# Fitting a nanobody to an archaeal heavy-metal-associated domain

A glutamate projects from a helix of the target, with an arginine and a lysine close by and a serine-bearing loop alongside. The target is a heavy-metal-associated domain-containing protein from Archaea, possibly a single domain of it, and the binder is a nanobody.

Target sequence: MVDRTYTMHIGGMTCDGCSGRVSSVLLSTPGIIEAKISHNSNSGVIVAHESFSSREIIKIIQSTGYEANEK

Starting nanobody: QVQLVESGGGLVQAGGSLRLSCAASGSTGSDFRAGWYRQAPGKQRELVAVIRSDENTYYADSVEGRSTISSDNAKNTVYLQLSSLKPEDTAVYYCNALGFGWDDKDPFPPYWGQGTQVTVSS

Predicted structure:
């Protein structure tokens, strides 16, 4: 199993609840292995199965209501 | 709300073929990722194949060369053609879809179907 690591800028998170929600949505997605999201640094490190692209990861994060782009 | 229905499973002899279908009852929009997964008894669910709205595909090593994923967007249906079936392909097959462009009050959740049983006899 080949995993890829994505480092994202995530804007608009203001608290632990916000970053927790982003992490939960990512981890509920089949093939997302790790999601370490920080509202303090406006960032996230996501480990996902090789079948994902950065575009798809960005779209998943955006679905939670926050800005996202790859660093 | 999108609902997924898998079909096309059954009992087949080794070396045989099946076409699995995954029909969506709602629209995922024009921007989607759809995948087939399988779960054999006592094992974790594993990815089999992915197709994206731009028709980019991915296949797990275990089925590479023996499977074809395709979509019919007019029918909101994704197919998995399995050939040269082996007893180790016995599993419940699930489809899953992520829609990226629809307007929905709920979070962008992954959608799962109920699964269709494939049993390959030796």
């Amino acid at each position: 199993m080949v995993d890829r690591t994505y480092t994202m800028h995530i804007g608009g998170m203001t608290c632990d609840g916000c970053s927790g929600r982003v992490s939960s949505v990512l981890l509920s997605t089949p093939g997302i292995i790790e999601a370490k999201i920080s509202h303090n640094s406006n960032s996230g490190v996501i480990v996902a199965h090789e079948s994902f692209s950065s575009r798809e990861i960005i779209k998943i994060i955006q679905s939670t209501g926050y800005e996202a782009n790859e660093k | 709300q999108v609902q997924l229905v898998e079909s096309g499973g059954g009992l087949v002899q080794a070396g045989g073929s099946l076409r699995l279908s995954c029909a969506a009852s709602g629209s995922t929009g024009s921007d989607f990722r759809a995948g087939w997964y399988r779960q054999a008894p006592g094992k974790q669910r594993e990815l089999v194949a992915v197709i994206r709205s731009d028709e980019n595909t991915y296949y797990a090593d275990s089925v590479e060369g023996r499977s074809t994923i395709s979509s019919d967007n007019a029918k909101n249906t994704v197919y998995l053609q399995l050939s040269s079936l082996k007893p180790e392909d016995t599993a419940v097959y699930y489809c899953n879809a992520l829609g990226f462009g629809w307007d929905d009050k709920d979070p962008f959740p992954p959608y799962w179907g109920q699964g269709t049983q494939v049993t390959v006899s030796s």

All structures and binding effects here are computed estimates, untested by experiment. Numbering runs sequentially along each chain, without an antibody scheme.

At the start, that glutamate, E56, forms salt bridges with binder R33 in CDR1 and R52 in CDR2, while the third binding loop, CDR3, rests phenylalanines on the same helix. Each mutant is made from the best design so far, called the parent, and compared with it.

## 1. F32->L and P107->G

Binder F32 has no stable target contact, and P107 only grazes target S63. What happens when they become leucine and glycine?

Predicted binding is reduced, and the mutant cannot be placed reliably on the target. Such sparse original contacts do not explain the loss.

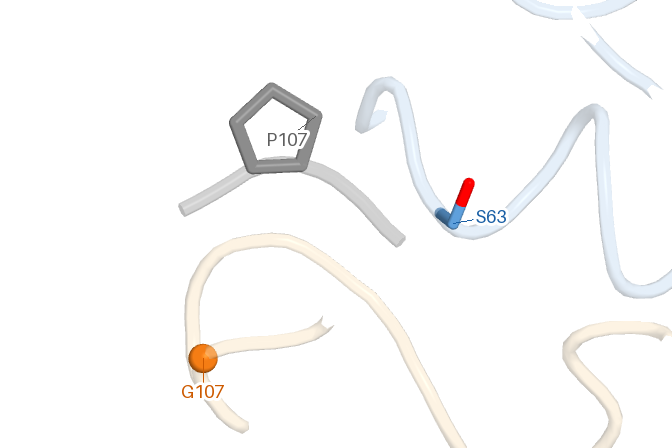
P107->G near target S63, overlaid on the parent's pose, with the old side chain gray, the new one orange and target residues blue. These views use one predicted model apiece and draw its polar contacts as dashes; the text goes by what most predictions agree on, which may be fewer bonds.

## 2. R33->T and R52->S

Both binder arginines pair with target E56 and hydrogen-bond to the target's S51 backbone. Can small polar residues stand in?

The calculation disfavors them and finds no dependable binding mode. Threonine and serine probably lack the reach and charge to hold this patch when both arginines go.

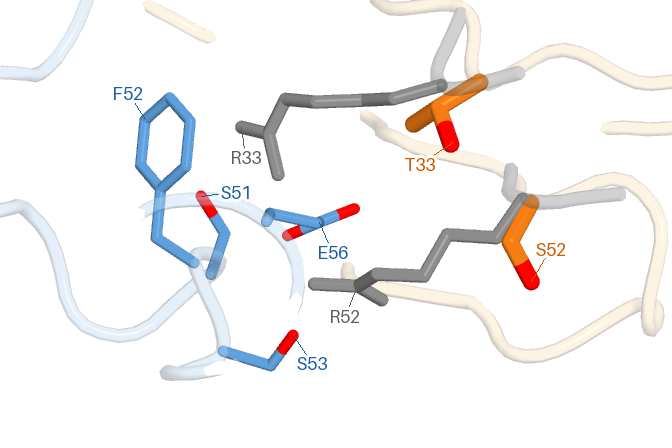
R33->T and R52->S on the parent's pose, with target S51, F52, S53 and E56.

## 3. R33->Y and L98->I

Binder R33 also lies against target F52, while L98 in CDR3 brushes target T29 and I60. How do tyrosine and isoleucine fare?

The mutant underperforms in silico, and its placement is uncertain. Tyrosine could pack but cannot form a salt bridge, a plausible cost, though isoleucine may contribute too.

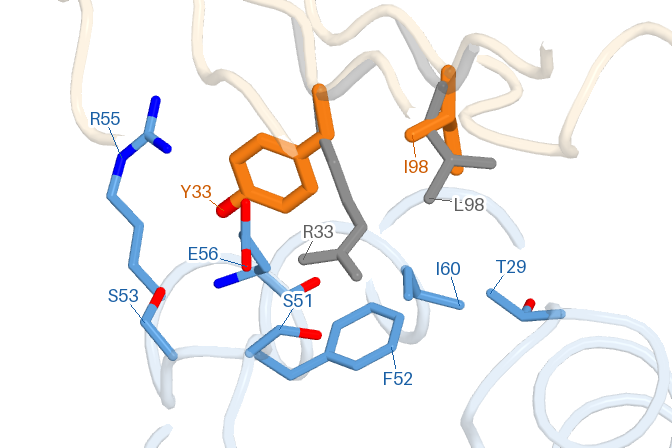
R33->Y and L98->I on the parent's pose, with target residues including T29, F52, E56 and I60.

## 4. R33->Q and N96->Y

What if binder R33, bonded to target S51 and E56, becomes glutamine, while N96, at the edge of target P30, becomes tyrosine?

The predicted effect is negative, with no convincing complex. Glutamine can donate hydrogen bonds but is neutral, so lost charge may matter, as may added bulk at 96.

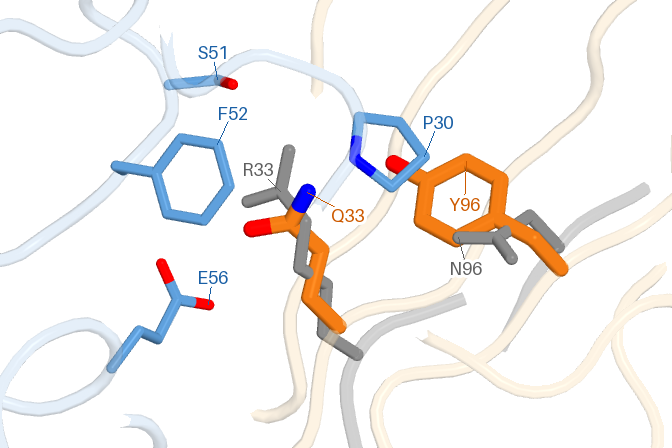
R33->Q and N96->Y with target P30, S51, F52 and E56.

## 5. R33->W and P110->L

Tryptophan replaces binder R33 beside target S51, F52 and E56, and leucine replaces P110, which skims target S28 and P30. Does more hydrophobic surface help?

Predicted binding is reduced, and no clear pose emerges. A bulky ring may suit the polar partners of R33 poorly, but the substitutions cannot be judged separately.

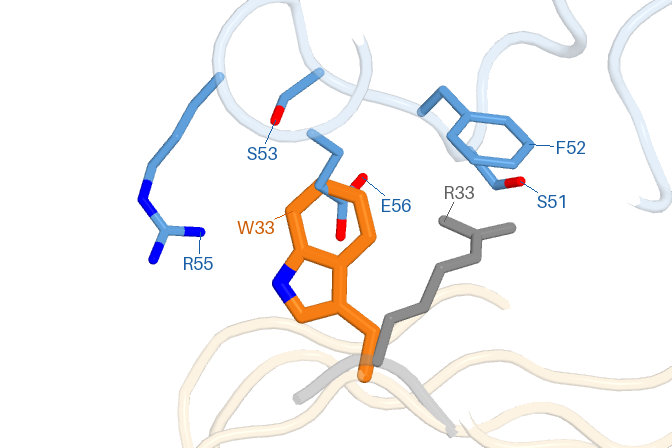
R33->W on the parent's pose, with target S51, F52, S53, R55 and E56.

## 6. R33->T and F100->R

Binder R33 pairs with target E56, and F100 leans on target E56 and K59. Can the positive charge move to position 100, leaving threonine at 33?

The move is disfavored by the calculation, and the binder's position is unresolved. The new arginine apparently cannot compensate, and it might be repelled by target K59.

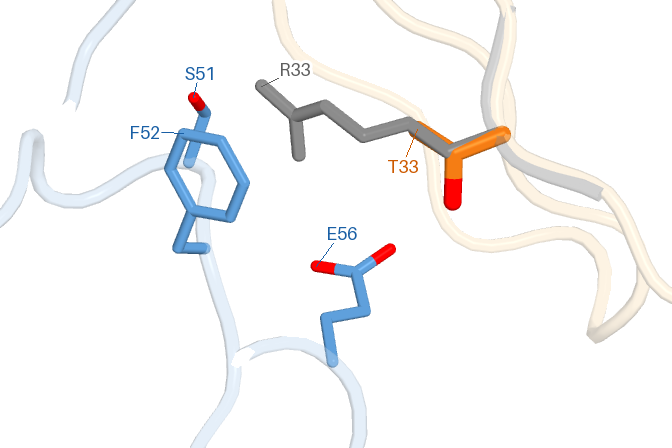
R33->T on the parent's pose, with target S51, F52 and E56.

## 7. Y58->I and F108->D

In the binder's CDR2, Y58 covers target H49, E50 and S51 and hydrogen-bonds to E50. In CDR3, F108 rests on target I60 and S63. What follows from replacing both rings?

The mutant underperforms in silico and lacks a trustworthy pose. Isoleucine has no hydroxyl, and aspartate would put a charge beside hydrophobic I60. Either could be costly.

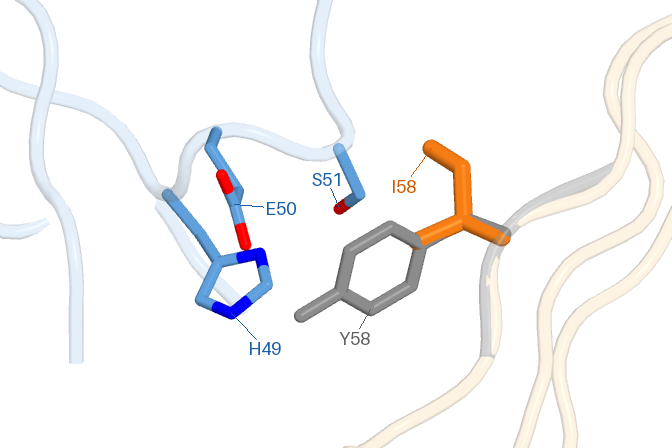
Y58->I on the parent's pose, with target H49, E50 and S51.

## 8. T28->I and S30->D

Neither T28 nor S30 in the binder's CDR1 touches the target consistently. Can isoleucine and aspartate make a difference there?

Predicted binding is improved, and this mutant becomes the parent. The new residues also lack steady contacts, but binder R45, L98 and F100 gain packing against target P30, K59 and R55, respectively. Binder R33 loses a hydrogen bond to target S51, and R52 loses packing against target E56. The benefit is probably indirect, perhaps through loop shape.

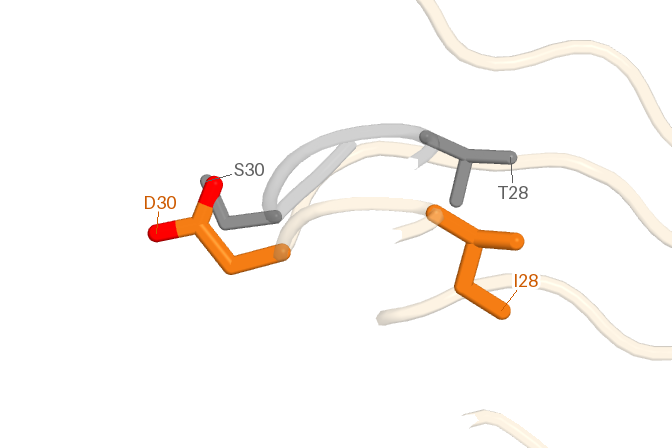
T28->I and S30->D, with the old binder overlaid on the new pose.

## 9. R52->N and P107->G

Binder R52 still bonds to target E56 and the S51 backbone, whereas P107 now has no lasting contact. What do asparagine and glycine do?

The predicted effect is positive, and both are carried forward. N52 only grazes target E56, and G107 makes no steady contact. As the pose shifts, binder R33 and Y58 gain hydrogen bonds to target S51 and E50, and binder P110 replaces R45 against target P30. An arginine at 52 seems dispensable with R33 present, though neither substitution alone can be credited.

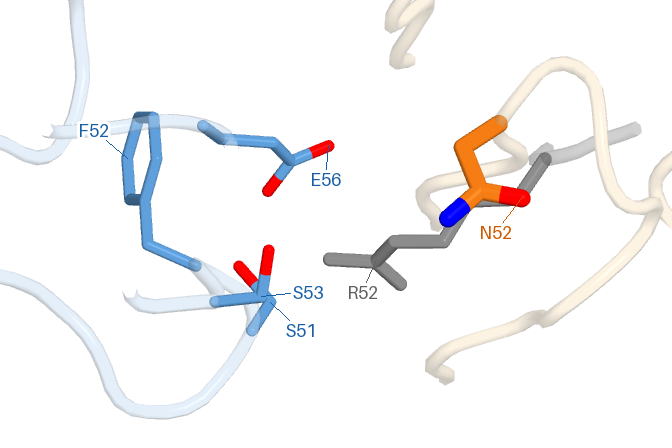
R52->N with target S51, F52, S53 and E56.

## 10. R33->E and F108->Y

Binder R33 engages target S51, F52 and E56, and F108 sits against target I60 and S63. What comes of reversing the charge of one and adding a hydroxyl to the other?

Predicted binding is sharply reduced, with no reliable pose. Repulsion between the new glutamate and target E56 is a likely cause, although the tyrosine may add to it.

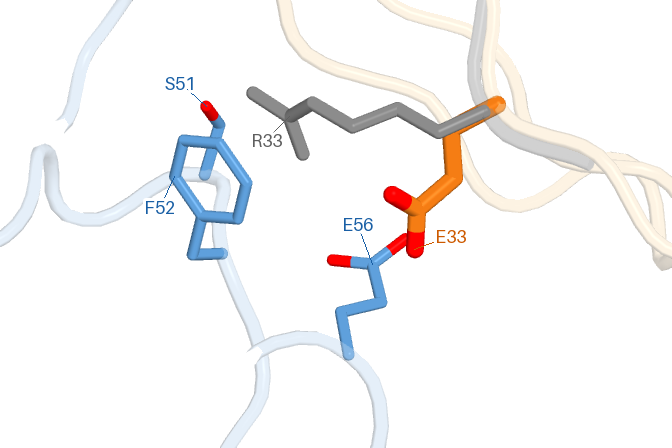
R33->E on the parent's pose, with target S51, F52 and E56.

## 11. F100->N and F108->T

Between them, binder F100 and F108 cover target E56, K59, I60 and S63. Would smaller polar side chains suit this partly polar helix?

The calculation strongly disfavors the pair and cannot settle on a complex. Even charged residues offer carbon-rich stems for packing, and asparagine and threonine probably cover these and I60 too poorly.

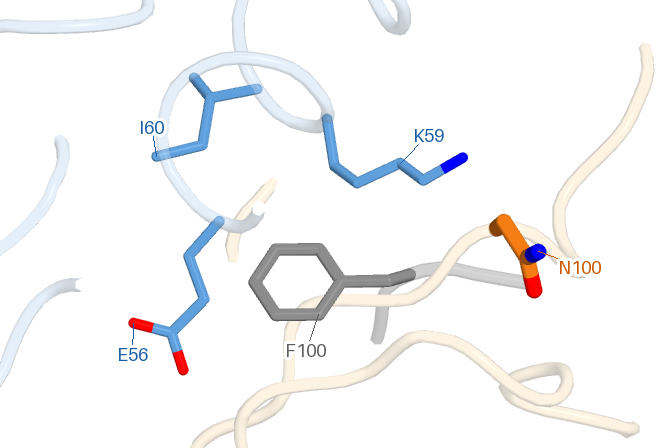
F100->N with target E56, K59 and I60.

## 12. F32->L and E55->G

Binder F32 in CDR1 and E55 in CDR2 have no persistent target partners. How does the parent respond to leucine and glycine?

The mutant outperforms it in silico and takes its place. Neither new residue makes steady contact, but binder V50 meets target S51, N52 hydrogen-bonds to that serine's backbone, and the binder's S53 backbone bonds to target E56. Binder Y58 loses its bond to target E50. Glycine may let CDR2 settle closer. F32->L and P107->G, disfavored together in mutant 1, now coexist, suggesting that their effects depend on context.

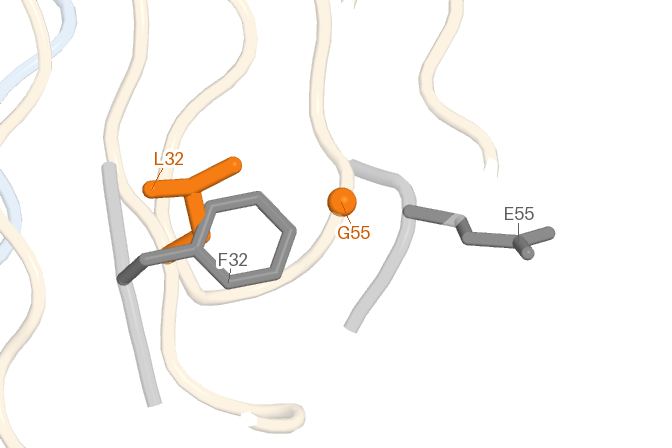
F32->L and E55->G, with no target residue near enough to draw.

## 13. D31->I and D103->E

Binder D31 forms a salt bridge with target R55, while D103 has no regular contact. What if they become isoleucine and glutamate?

The predicted effect is strongly negative, so the parent stays. Neither new residue holds the target, and the pose shifts. Binder Y58 regains its bond to target E50, but binder N52 and S53 lose hydrogen bonds to target S51 and E56. This loosening of CDR2 may contribute to the decline.

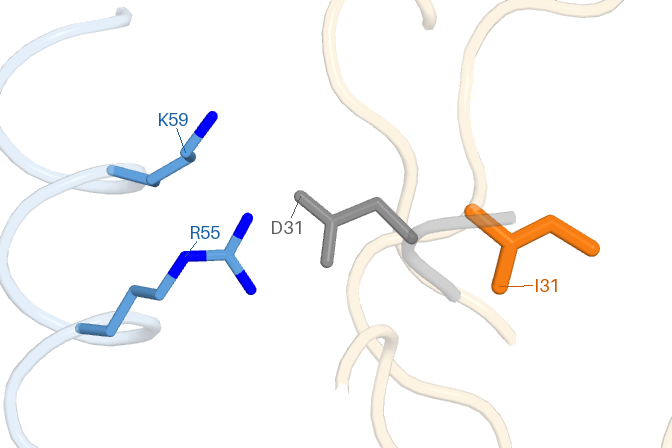
D31->I with target R55 and K59.

## 14. D31->I and P109->T

Suppose isoleucine again replaces binder D31, the partner of target R55, while threonine replaces P109, which lightly touches target S28. Does the companion substitution matter?

This pair is favored by the calculation and is kept. I31 and T109 make no steady contacts, but the pose shifts and binder L32 now nestles against target E56, K59 and I60, while R33 gives up some packing. The leucine's new contacts may outweigh the lost salt bridge, whose absence alone evidently cannot explain mutant 13.

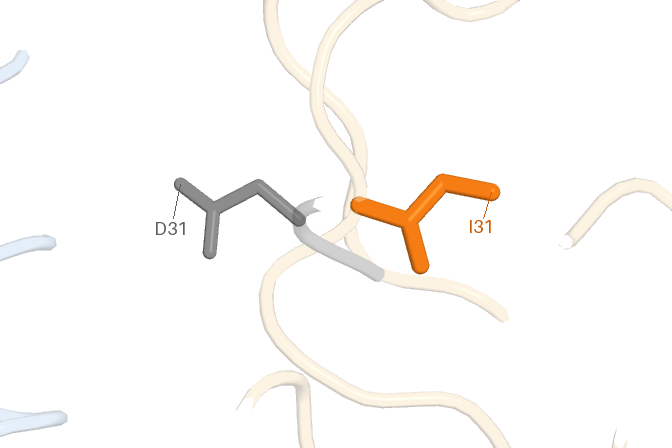
D31->I, with the old binder overlaid on the new pose.

## 15. L32->Y and L98->S

With binder L32 against target E56, K59 and I60, and L98 against target T29, how do tyrosine and serine compare?

They underperform by a wide margin in silico. Y32 keeps target E56 and K59 but misses I60, S98 loses T29, and binder Y58 and F108 lose hydrogen bonds. Gains around target H49 and S51 apparently cannot offset these losses.

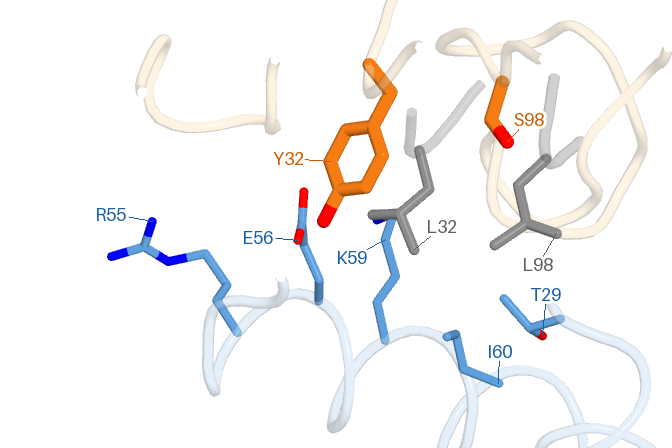
L32->Y and L98->S with target T29, R55, E56, K59 and I60.

## 16. L32->I and F100->L

Binder L32 spans target E56, K59 and I60, and F100 now rests on target S63. Are other hydrophobic residues interchangeable with them?

Predicted binding is greatly reduced, and the parent stands. I32 and L100 each pack only against target K59. Shape seems to matter: isoleucine branches nearer the backbone than leucine, and leucine lacks phenylalanine's broad face.

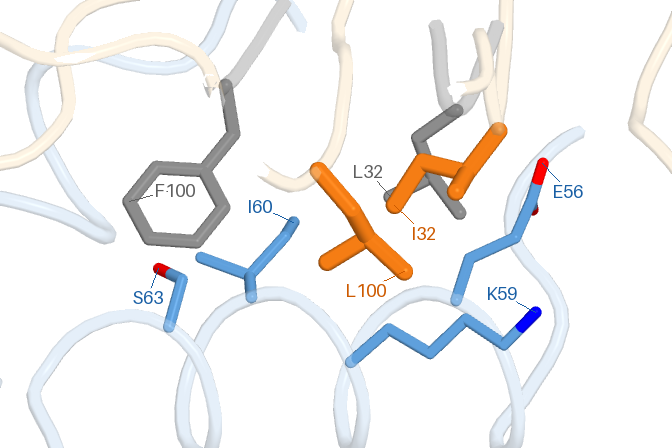
L32->I and F100->L with target E56, K59, I60 and S63.

## The resulting design

The best design overall is mutant 14, with predicted binding greatly improved over the start. It carries T28->I, S30->D, D31->I, F32->L, R52->N, E55->G, P107->G and P109->T.

Final sequence: QVQLVESGGGLVQAGGSLRLSCAASGSIGDILRAGWYRQAPGKQRELVAVINSDGNTYYADSVEGRSTISSDNAKNTVYLQLSSLKPEDTAVYYCNALGFGWDDKDGFTPYWGQGTQVTVSS

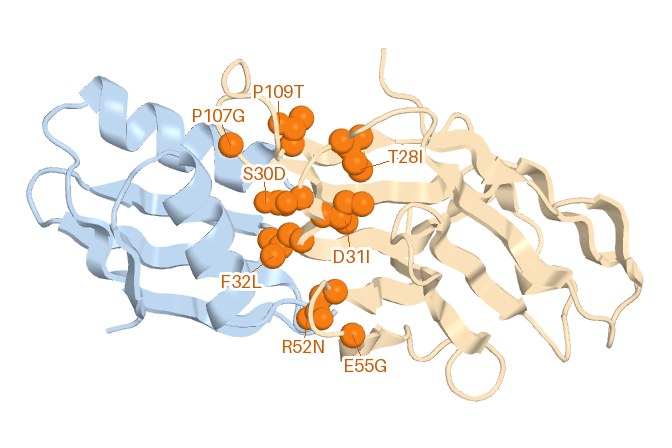
The final complex, with the target pale blue, the binder pale orange and side chains that differ from the start as orange spheres.

## What this target wants

The predictions favor arginine at binder position 33, linking target S51, F52 and E56. Every mutant replacing it is disfavored, although each carries another substitution too.

Along the target helix from E56 to S63, they favor well-fitted hydrophobic side chains: leucine at binder 32 and phenylalanines at 100 and 108. Around these, binder Y58 covers target H49 to S51, L98 meets target T29, P110 and W112 lie against target P30, and D54 pairs with target R55.

The calculations argue against acidic residues at binder 33 or 108, small polar replacements for the CDR3 hydrophobic residues, and assuming that similar side chains fit alike. The favored substitutions lie mostly outside direct contact when introduced, so the surrounding loop positions are worth varying, with each combination judged in its own context.